# Nanobody recognition of a creatininase family protein

The target is a creatininase family protein from Chloroflexota.

Target sequence: MARLLEELGWPDVQEYLDRDDRLILVVGSTEQHGRHMAFGSDVWQPWEVARRLSDRTGVLLAPAVSYGMSLHHLGFPGSLSLRPDTLTSVLIDLLESAYGHGFRHVLLLNGHGGNAASIQVALVEVLNELHGLDVRVGHWWREPEVEDVFAQGLPGVASGHADPSETSVVLAIRPDAVHLERADHSPDAPRGLFLTRQVFLEHYPHGVIGGDPRRASAELGEAALAAAVAAYERVLAAMRPDL

Starting nanobody, numbered sequentially: QVQLVESGGGLVQAGGSLRLSCAASGNIDVGVLVGWYRQTPGSQRELVATILIVDGGRAGNTNYVDSVKGRFTISGDNAKNTVYLQMSSLKPEDTAVYYCNLQGWDPVTDELYDYWGQGTQVTVSS

Co-folded model of the target and the binder:
């Protein structure tokens, strides 16, 4: 039902481009998510939103960019980071490639806040050069409808990293990748810290920021996913209101 | 909350040079996008230049509006938490209030931020 680019051959994409020029692109990261949750979390979350969007709309979904800017997490074994300018270059190359084939509307779903500046630079460069390209960026967890779900379902819980909100979403998608018996409470830390690798380890030695992940629920994660899908379906429709 | 303080503006004759500085009250971390914008009365703020902050000694991606390419250079000094706009071959149409902008992400609160300074006046006389 979803139209995954990785499952198609080039003639299928040629046929698609005769009728539709929209593409969904996902960017996440490979970084620690506390002791209770898997490294794939920032990819899986926007991917599931994108997969549901493609299933509902028939819009083509590209393979995810699974590495992002995660320099703050390098103190935890397994975290892998691109430099900010490397991530920018990867996104420029992908957008230029898509444009060259005739894609003109791209929904870029981001799963990691550390990617935001790199994405911004990539857009400035490609939109100045690639006439007629329309790129809409969604930092999926920051959609107002998604924030409303978590504000209602987790009142008084601050957003952070590997927090109850994020843990809820991964529980809905991949419950076997969440081990709540390992979860840690977020420690208190001074506001306004700039999290170098060392500062992160000093203040958040288990990698969790924001509340107690054991407050997560799969039902809340599903509600957040549904809210995001509804919001971005409207964005996709607005790109090609004639379709 | 980060405060941004611009300095280095003033009155200069056409063909002259100025160096604008933008000092942040806290560290400007790797992966932050710093920009200079300008505004004349009755107009929207317009992008002038951006620089992506990268680690140790590497120049990050820079972008310039066409009207300033070859005349303006954006750069950073990580030791001072300061970004500069070197302006040369100034023209009367460069007259504006220049604003520093910082776009980034706070990993503690998971918030995307977009902070602005109060601006510094640049006036280029003919």
């Amino acid at each position: 039902m979803a139209r995954l680019l990785e499952e198609l051959g080039w003639p299928d994409v040629q046929e698609y481009l005769d009728r539709d020029d929209r593409l969904i692109l996902v960017v996440g990261s490979t970084e620690q998510h506390g002791r209770h949750m898997a490294f794939g979390s920032d990819v899986w979350q926007p991917w599931e939103v994108a997969r549901r969007l493609s299933d509902r709309t028939g819009v083509l979904l590209a393979p995810a960019v699974s590495y992002g800017m995660s320099l703050h997490h390098l103190g935890f074994p397994g975290s892998l980071s691109l430099r900010p300018d490397t991530l920018t270059s990867v996104l420029i190359d992908l957008l230029e490639s898509a444009y060259g084939h005739g894609f003109r509307h791209v929904l870029l779903l981001n799963g990691h806040g550390g990617n935001a500046a790199s994405i911004q630079v990539a857009l400035v460069e490609v939109l100045n050069e690639l006439h007629g390209l329309d790129v809409r960026v969604g930092h999926w967890w920051r959609e107002p409808e998604v924030e409303d779900v978590f504000a209602q379902g987790l009142p008084g819980v601050a957003s952070g990293h590997a927090d109850p909100s994020e843990t809820s979403v991964v529980l809905a998608i991949r419950p076997d990748a969440v081990h709540l018996e390992r979860a840690d409470h977020s420690p208190d830390a001074p506001r306004g810290l700039f999290l170098t690798r060392q500062v992160f380890l000093e203040h958040y030695p288990h990698g969790v920021i924001g509340g107690d992940p054991r407050r997560a629920s799969a039902e809340l994660g599903e509600a957040a996913l549904a809210a995001a899908v509804a919001a971005y379906e409207r964005v996709l429709a607005a790109m090609r209101p004639d379709l | 909350q980060v405060q941004l303080v611009e300095s280095g503006g003033g009155l200069v004759q056409a063909g002259g040079s100025l160096r604008l500085s933008c000092a942040a009250s806290g560290n400007i971390d790797v992966g932050v996008l710093v920009g200079w914008y300008r505004q004349t009365p009755g107009s929207q703020r317009e992008l002038v230049a951006t620089i992506l902050i990268v680690d140790g000694g590497r120049a990050g991606n820079t972008n310039y509006v066409d009207s300033v390419k070859g005349r303006f250079t954006i750069s950073g000094d990580n030791a001072k938490n300061t970004v500069y706009l070197q302006m040369s071959s100034l023209k009367p149409e460069d007259t504006a209030v220049y604003y520093c902008n910082l776009q980034g992400w706070d990993p503690v609160t998971d918030e995307l931020y977009d902070y602005w300074g109060q601006g510094t006046q640049v006036t280029v006389s003919s």

Every structure and effect described here comes from computational prediction, not measurement.

## Leu52Val

In the starting design, our first baseline, Leu52 of the binder's CDR2 rests against target Pro84, Asp85, Ala117 and Val121. Changing it to valine brings a large predicted loss. Val52 keeps only Pro84, probably because it is too short to span these helical residues. Leucine stays.

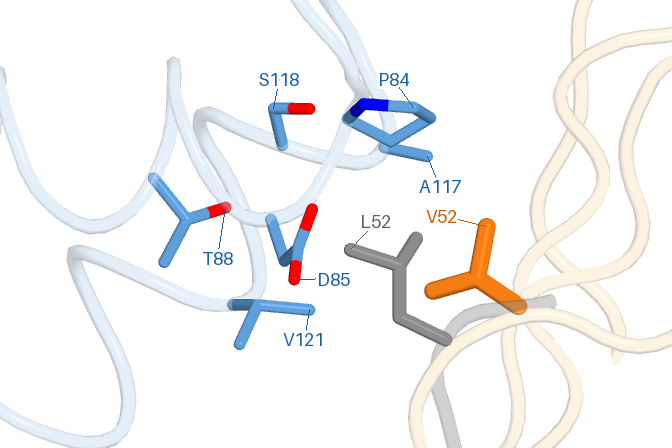
Leu52Val near target Pro84, Asp85, Ala117 and Val121, with the old side chain gray, the new one orange and the target blue. Each close-up shows one of several predicted models, with close polar atoms joined by dashes; only those that persist from model to model count as bonds in the text.

## Leu112Phe

Leu112, in CDR3, touches only the target's His139. With phenylalanine here, the modelled interface improves. The ring keeps His139 and adds target Gly113, Ala116 and Trp141, suggesting that it covers surface leucine leaves bare. This candidate becomes the baseline.

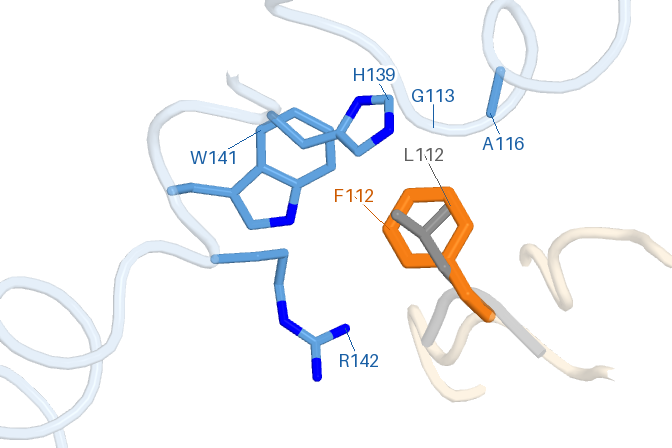
Leu112Phe with target Gly113, Ala116, His139 and Trp141.

## Val30Leu and Trp105Phe

Val30 in CDR1 meets target Leu71 and Pro84, while Trp105 in CDR3 lies against His72, His112, Gly113 and Gly114. The doubly changed candidate is a much poorer predicted binder and is dropped. Leu30 retains only Leu71, and Phe105 touches just Gly113 and Trp141. The smaller ring may cover the histidines and glycines less well, though either change could be responsible.

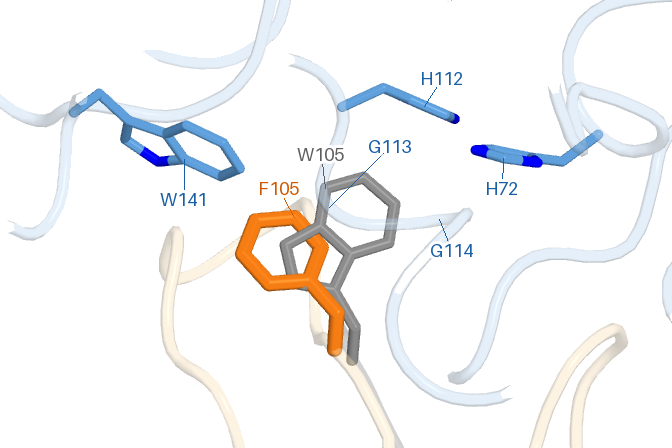
Trp105Phe among target His72, His112, Gly113, Gly114 and Trp141.

## Asn27Glu and Gly31Ala

Within CDR1, Asn27 has no persistent partner in the baseline, and Gly31 grazes target Met69, Pro84 and Ala117. Together these changes are predicted to impair binding severely, so neither is kept. Glu27 only brushes target Leu193, and Ala31 has the same neighbours as glycine. Elsewhere, binder Val30 loses Pro84, and binder Val54 and Arg58 lose Asp85. The added methyl or charge may displace the loops.

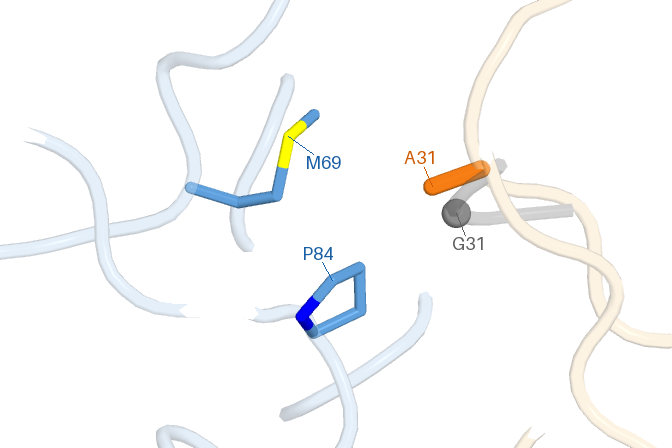
Gly31Ala beside target Met69 and Pro84.

## Tyr113Gln

The binder's Tyr113, in CDR3, makes no lasting contact with the target. Glutamine leaves predicted binding essentially unchanged. It finds no partner either, so this side chain probably matters little to recognition. The baseline keeps tyrosine.

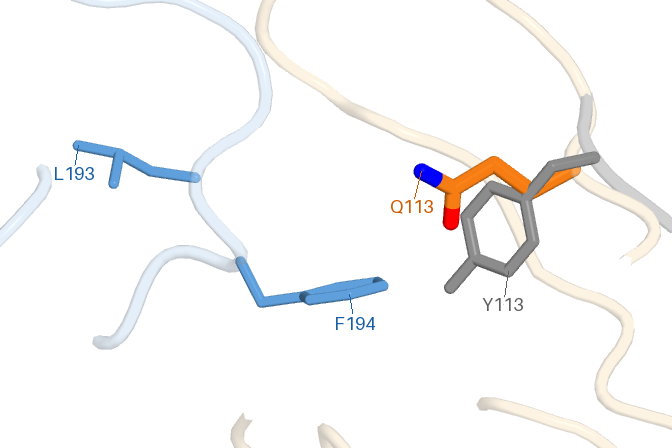
Tyr113Gln with target Leu193 and Phe194.

## Val32Ile

Val32 of CDR1 also lacks a consistent target contact. The isoleucine candidate is predicted to bind about as well as the baseline and is not adopted. Its extra carbon only skims target Ala117, apparently burying too little surface to matter.

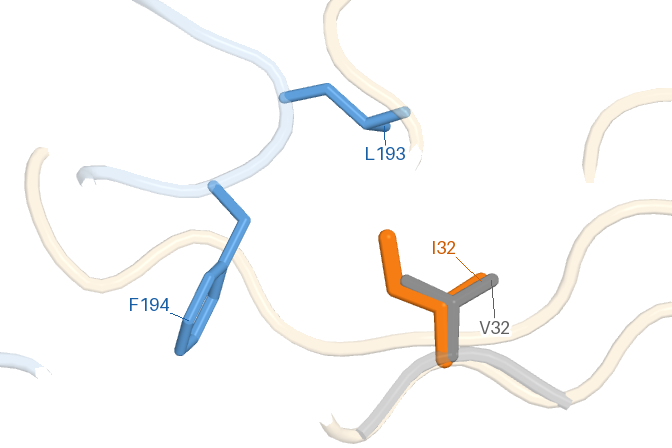
Val32Ile with target Leu193 and Phe194.

## Asp55Pro and Gly56Pro

Neither of these CDR2 residues holds a stable contact in the baseline, although Asp55 forms a salt bridge with target Arg83 in the starting model. The two prolines yield a predicted gain and are carried forward. Pro55 now leans on Arg83, while Pro56 has no regular partner. Proline restricts the backbone, so the pair may hold the loop in a suitable shape.

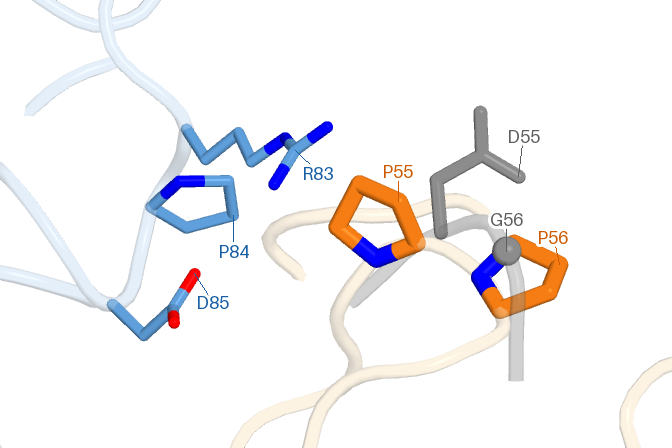
Asp55Pro and Gly56Pro beside target Arg83, Pro84 and Asp85.

## Leu52Phe

Binder Leu52 now contacts target Pro84, Ala117 and Val121. On changing it to phenylalanine, the modelled interface deteriorates sharply. The ring adds target Asp85 and Ser118, but binder Val30, Leu33 and Val54 lose Pro84, Gln120 and Asp85, respectively. With valine apparently too small and phenylalanine too bulky, the site seems to select for size and shape. Leucine remains.

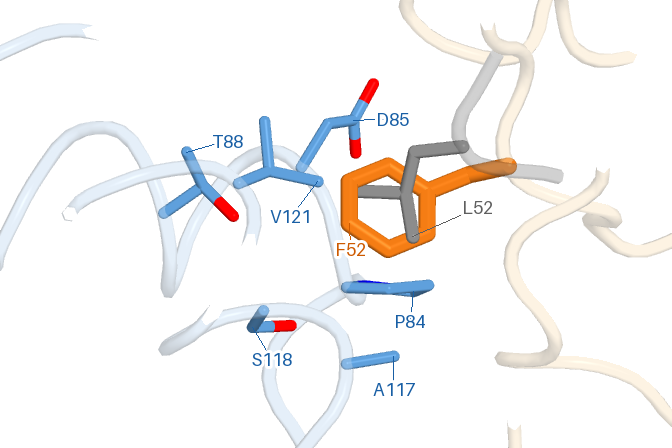
Leu52Phe among target Pro84, Asp85, Ala117, Ser118 and Val121.

## Val30Tyr and Asp110Asn

Binder Val30 touches target Leu71 and Pro84. Asp110, in CDR3, hydrogen-bonds to target Trp141 and Ser159, and has a backbone hydrogen bond with Arg142. This candidate is a better predicted binder and becomes the baseline.

Tyr30 contacts only Leu71. Asn110 keeps the Ser159 bond alone, while lying against Trp141 and Gly160. In CDR2, Val54 gains target Pro84, and Pro55 gains Leu71 and a backbone hydrogen bond with Arg83. The benefit may therefore come indirectly, from better seating of that loop.

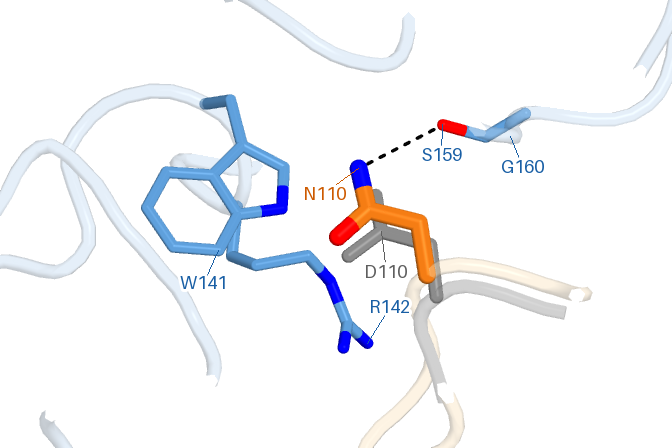
Asp110Asn with target Trp141, Arg142, Ser159 and Gly160.

## Val108Ile and Asn110Asp

In CDR3, Val108 sits against target Leu195, and Asn110 against Trp141, Ser159 and Gly160. Lengthening the first and restoring aspartate at the second makes no appreciable predicted difference, and the baseline stands. Ile108 adds target Tyr204, and Asp110 recovers its former hydrogen bonds. Unless the effects cancel, either residue serves at 110, which hints that Tyr30 drives the preceding gain.

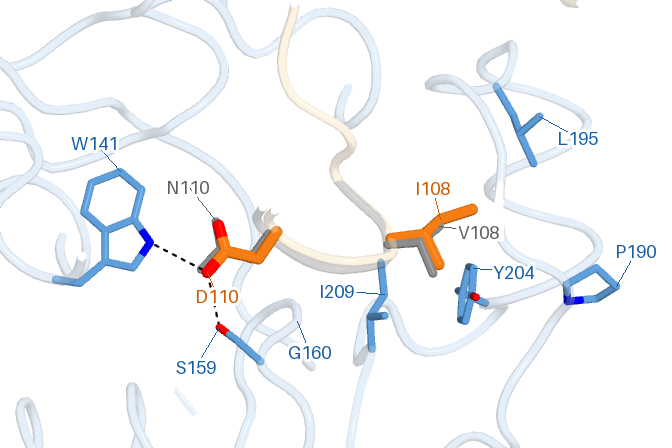
Val108Ile and Asn110Asp with target Trp141, Ser159, Leu195 and Tyr204.

## Tyr30Glu and Leu33Phe

In CDR1, Tyr30 contacts target Leu71, and Leu33 contacts Gln120. The candidate carrying both changes is predicted to bind far worse and is set aside. These contacts survive and Phe33 adds target Val121, but both CDR2 prolines lose their backbone hydrogen bonds with Arg83. A charge beside nonpolar Leu71, or extra bulk at 33, could unsettle that loop.

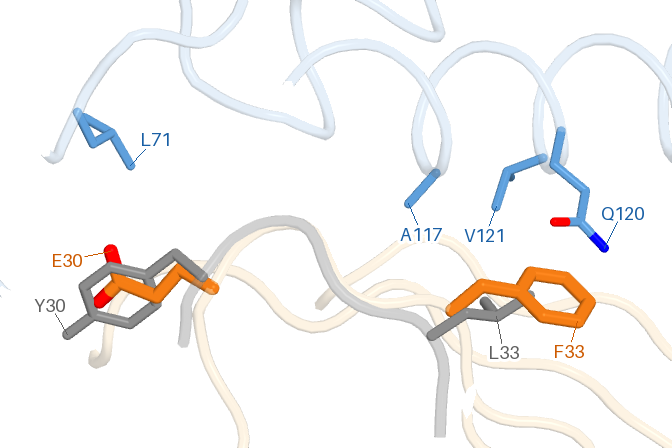
Tyr30Glu and Leu33Phe with target Leu71, Gln120 and Val121.

## Asp29Glu and Leu33Tyr

Asp29 of CDR1 lies against target Phe194, and Leu33 against Gln120. A large predicted loss follows, leaving the baseline in place. Both new residues keep the same partners, so the contacts do not explain the result. An aromatic residue at 33 again accompanies a loss, though never as a lone change.

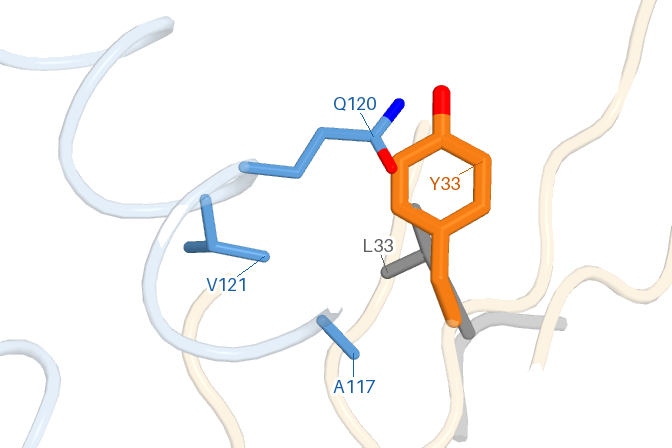
Leu33Tyr near target Ala117, Gln120 and Val121.

## Pro55Thr and Glu111Leu

Binder Pro55 touches target Leu71, Arg83 and Pro84, and its backbone hydrogen-bonds with Arg83. Glu111 in CDR3 only grazes target Arg142. The modelled interface deteriorates greatly, and both changes are discarded. Thr55 makes only glancing contact with Leu71 and Arg83, and binder Pro56 loses its Arg83 bond too. Leu111 remains peripheral. A loosened CDR2 is the likelier cause, although removing a negative charge near Arg142 may contribute.

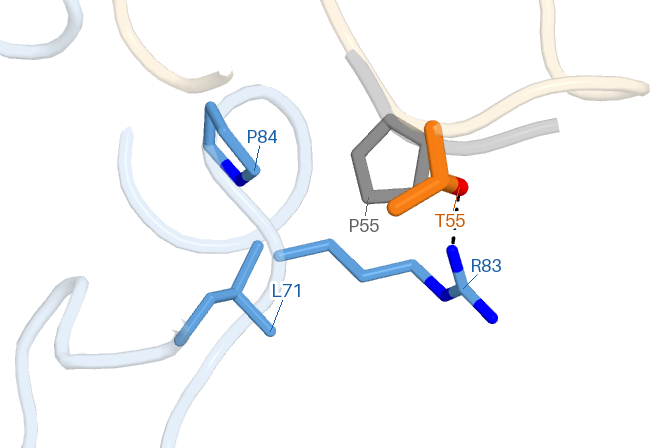
Pro55Thr beside target Leu71, Arg83 and Pro84.

## Leu33Arg and Leu52Gln

These two binder leucines cover target Gln120 and the patch of Pro84, Ala117 and Val121, respectively. Changing both is predicted to impair binding heavily, and the baseline is retained. The candidate cannot be placed reliably on the target, so its contacts are unknown. Charged and polar groups are plausibly costly to bury against this largely nonpolar surface.

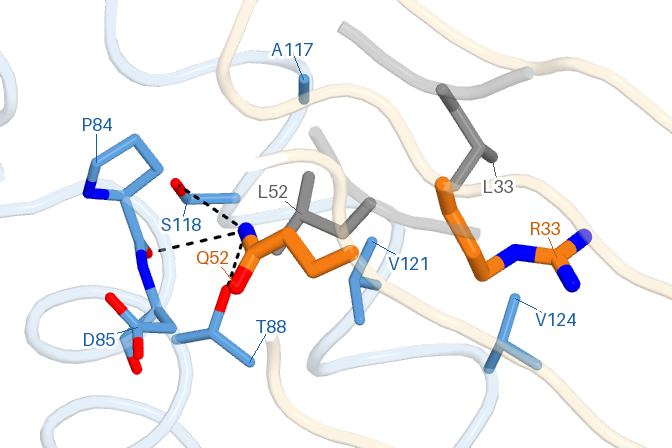
Leu33Arg and Leu52Gln with target Pro84, Ala117, Val121 and Val124.

## What the predictions favor

The best design combines Val30Tyr, Asp55Pro, Gly56Pro, Asp110Asn and Leu112Phe. It is predicted to bind far better than the starting nanobody, with a confidently modelled interface.

Final sequence: QVQLVESGGGLVQAGGSLRLSCAASGNIDYGVLVGWYRQTPGSQRELVATILIVPPGRAGNTNYVDSVKGRFTISGDNAKNTVYLQMSSLKPEDTAVYYCNLQGWDPVTNEFYDYWGQGTQVTVSS

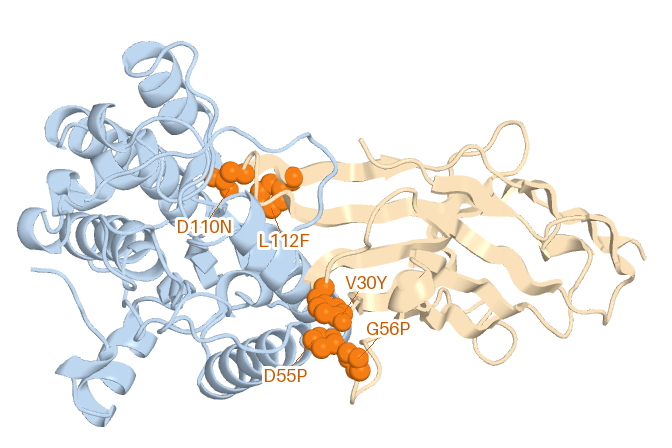
The final complex, with the target pale blue, the binder pale orange and side chains that differ from the start as orange spheres.

The clearest preferences, each from single changes, are for leucine at binder position 52, against target Pro84, Ala117 and Val121, and phenylalanine at 112, against Ala116, His139 and Trp141.

Paired changes, which are less conclusive, favor binder prolines at 55 and 56 beside target Arg83, tyrosine at 30 against Leu71, leucine at 33 against Gln120, and tryptophan at 105 over His112, Gly113 and Gly114. Position 110 appears to accept asparagine or aspartate for hydrogen bonding with target Ser159, while binder positions 32, 108 and 113 seem tolerant of the changes tried.

The predictions argue against shrinking or enlarging binder Leu52 and, more tentatively, against charge at 30, aromatic or charged residues at 33, and altering Asn27 and Gly31 together. Above all, they favor side chains that fit without disturbing their neighbours, since additional contacts alone do not ensure better predicted binding.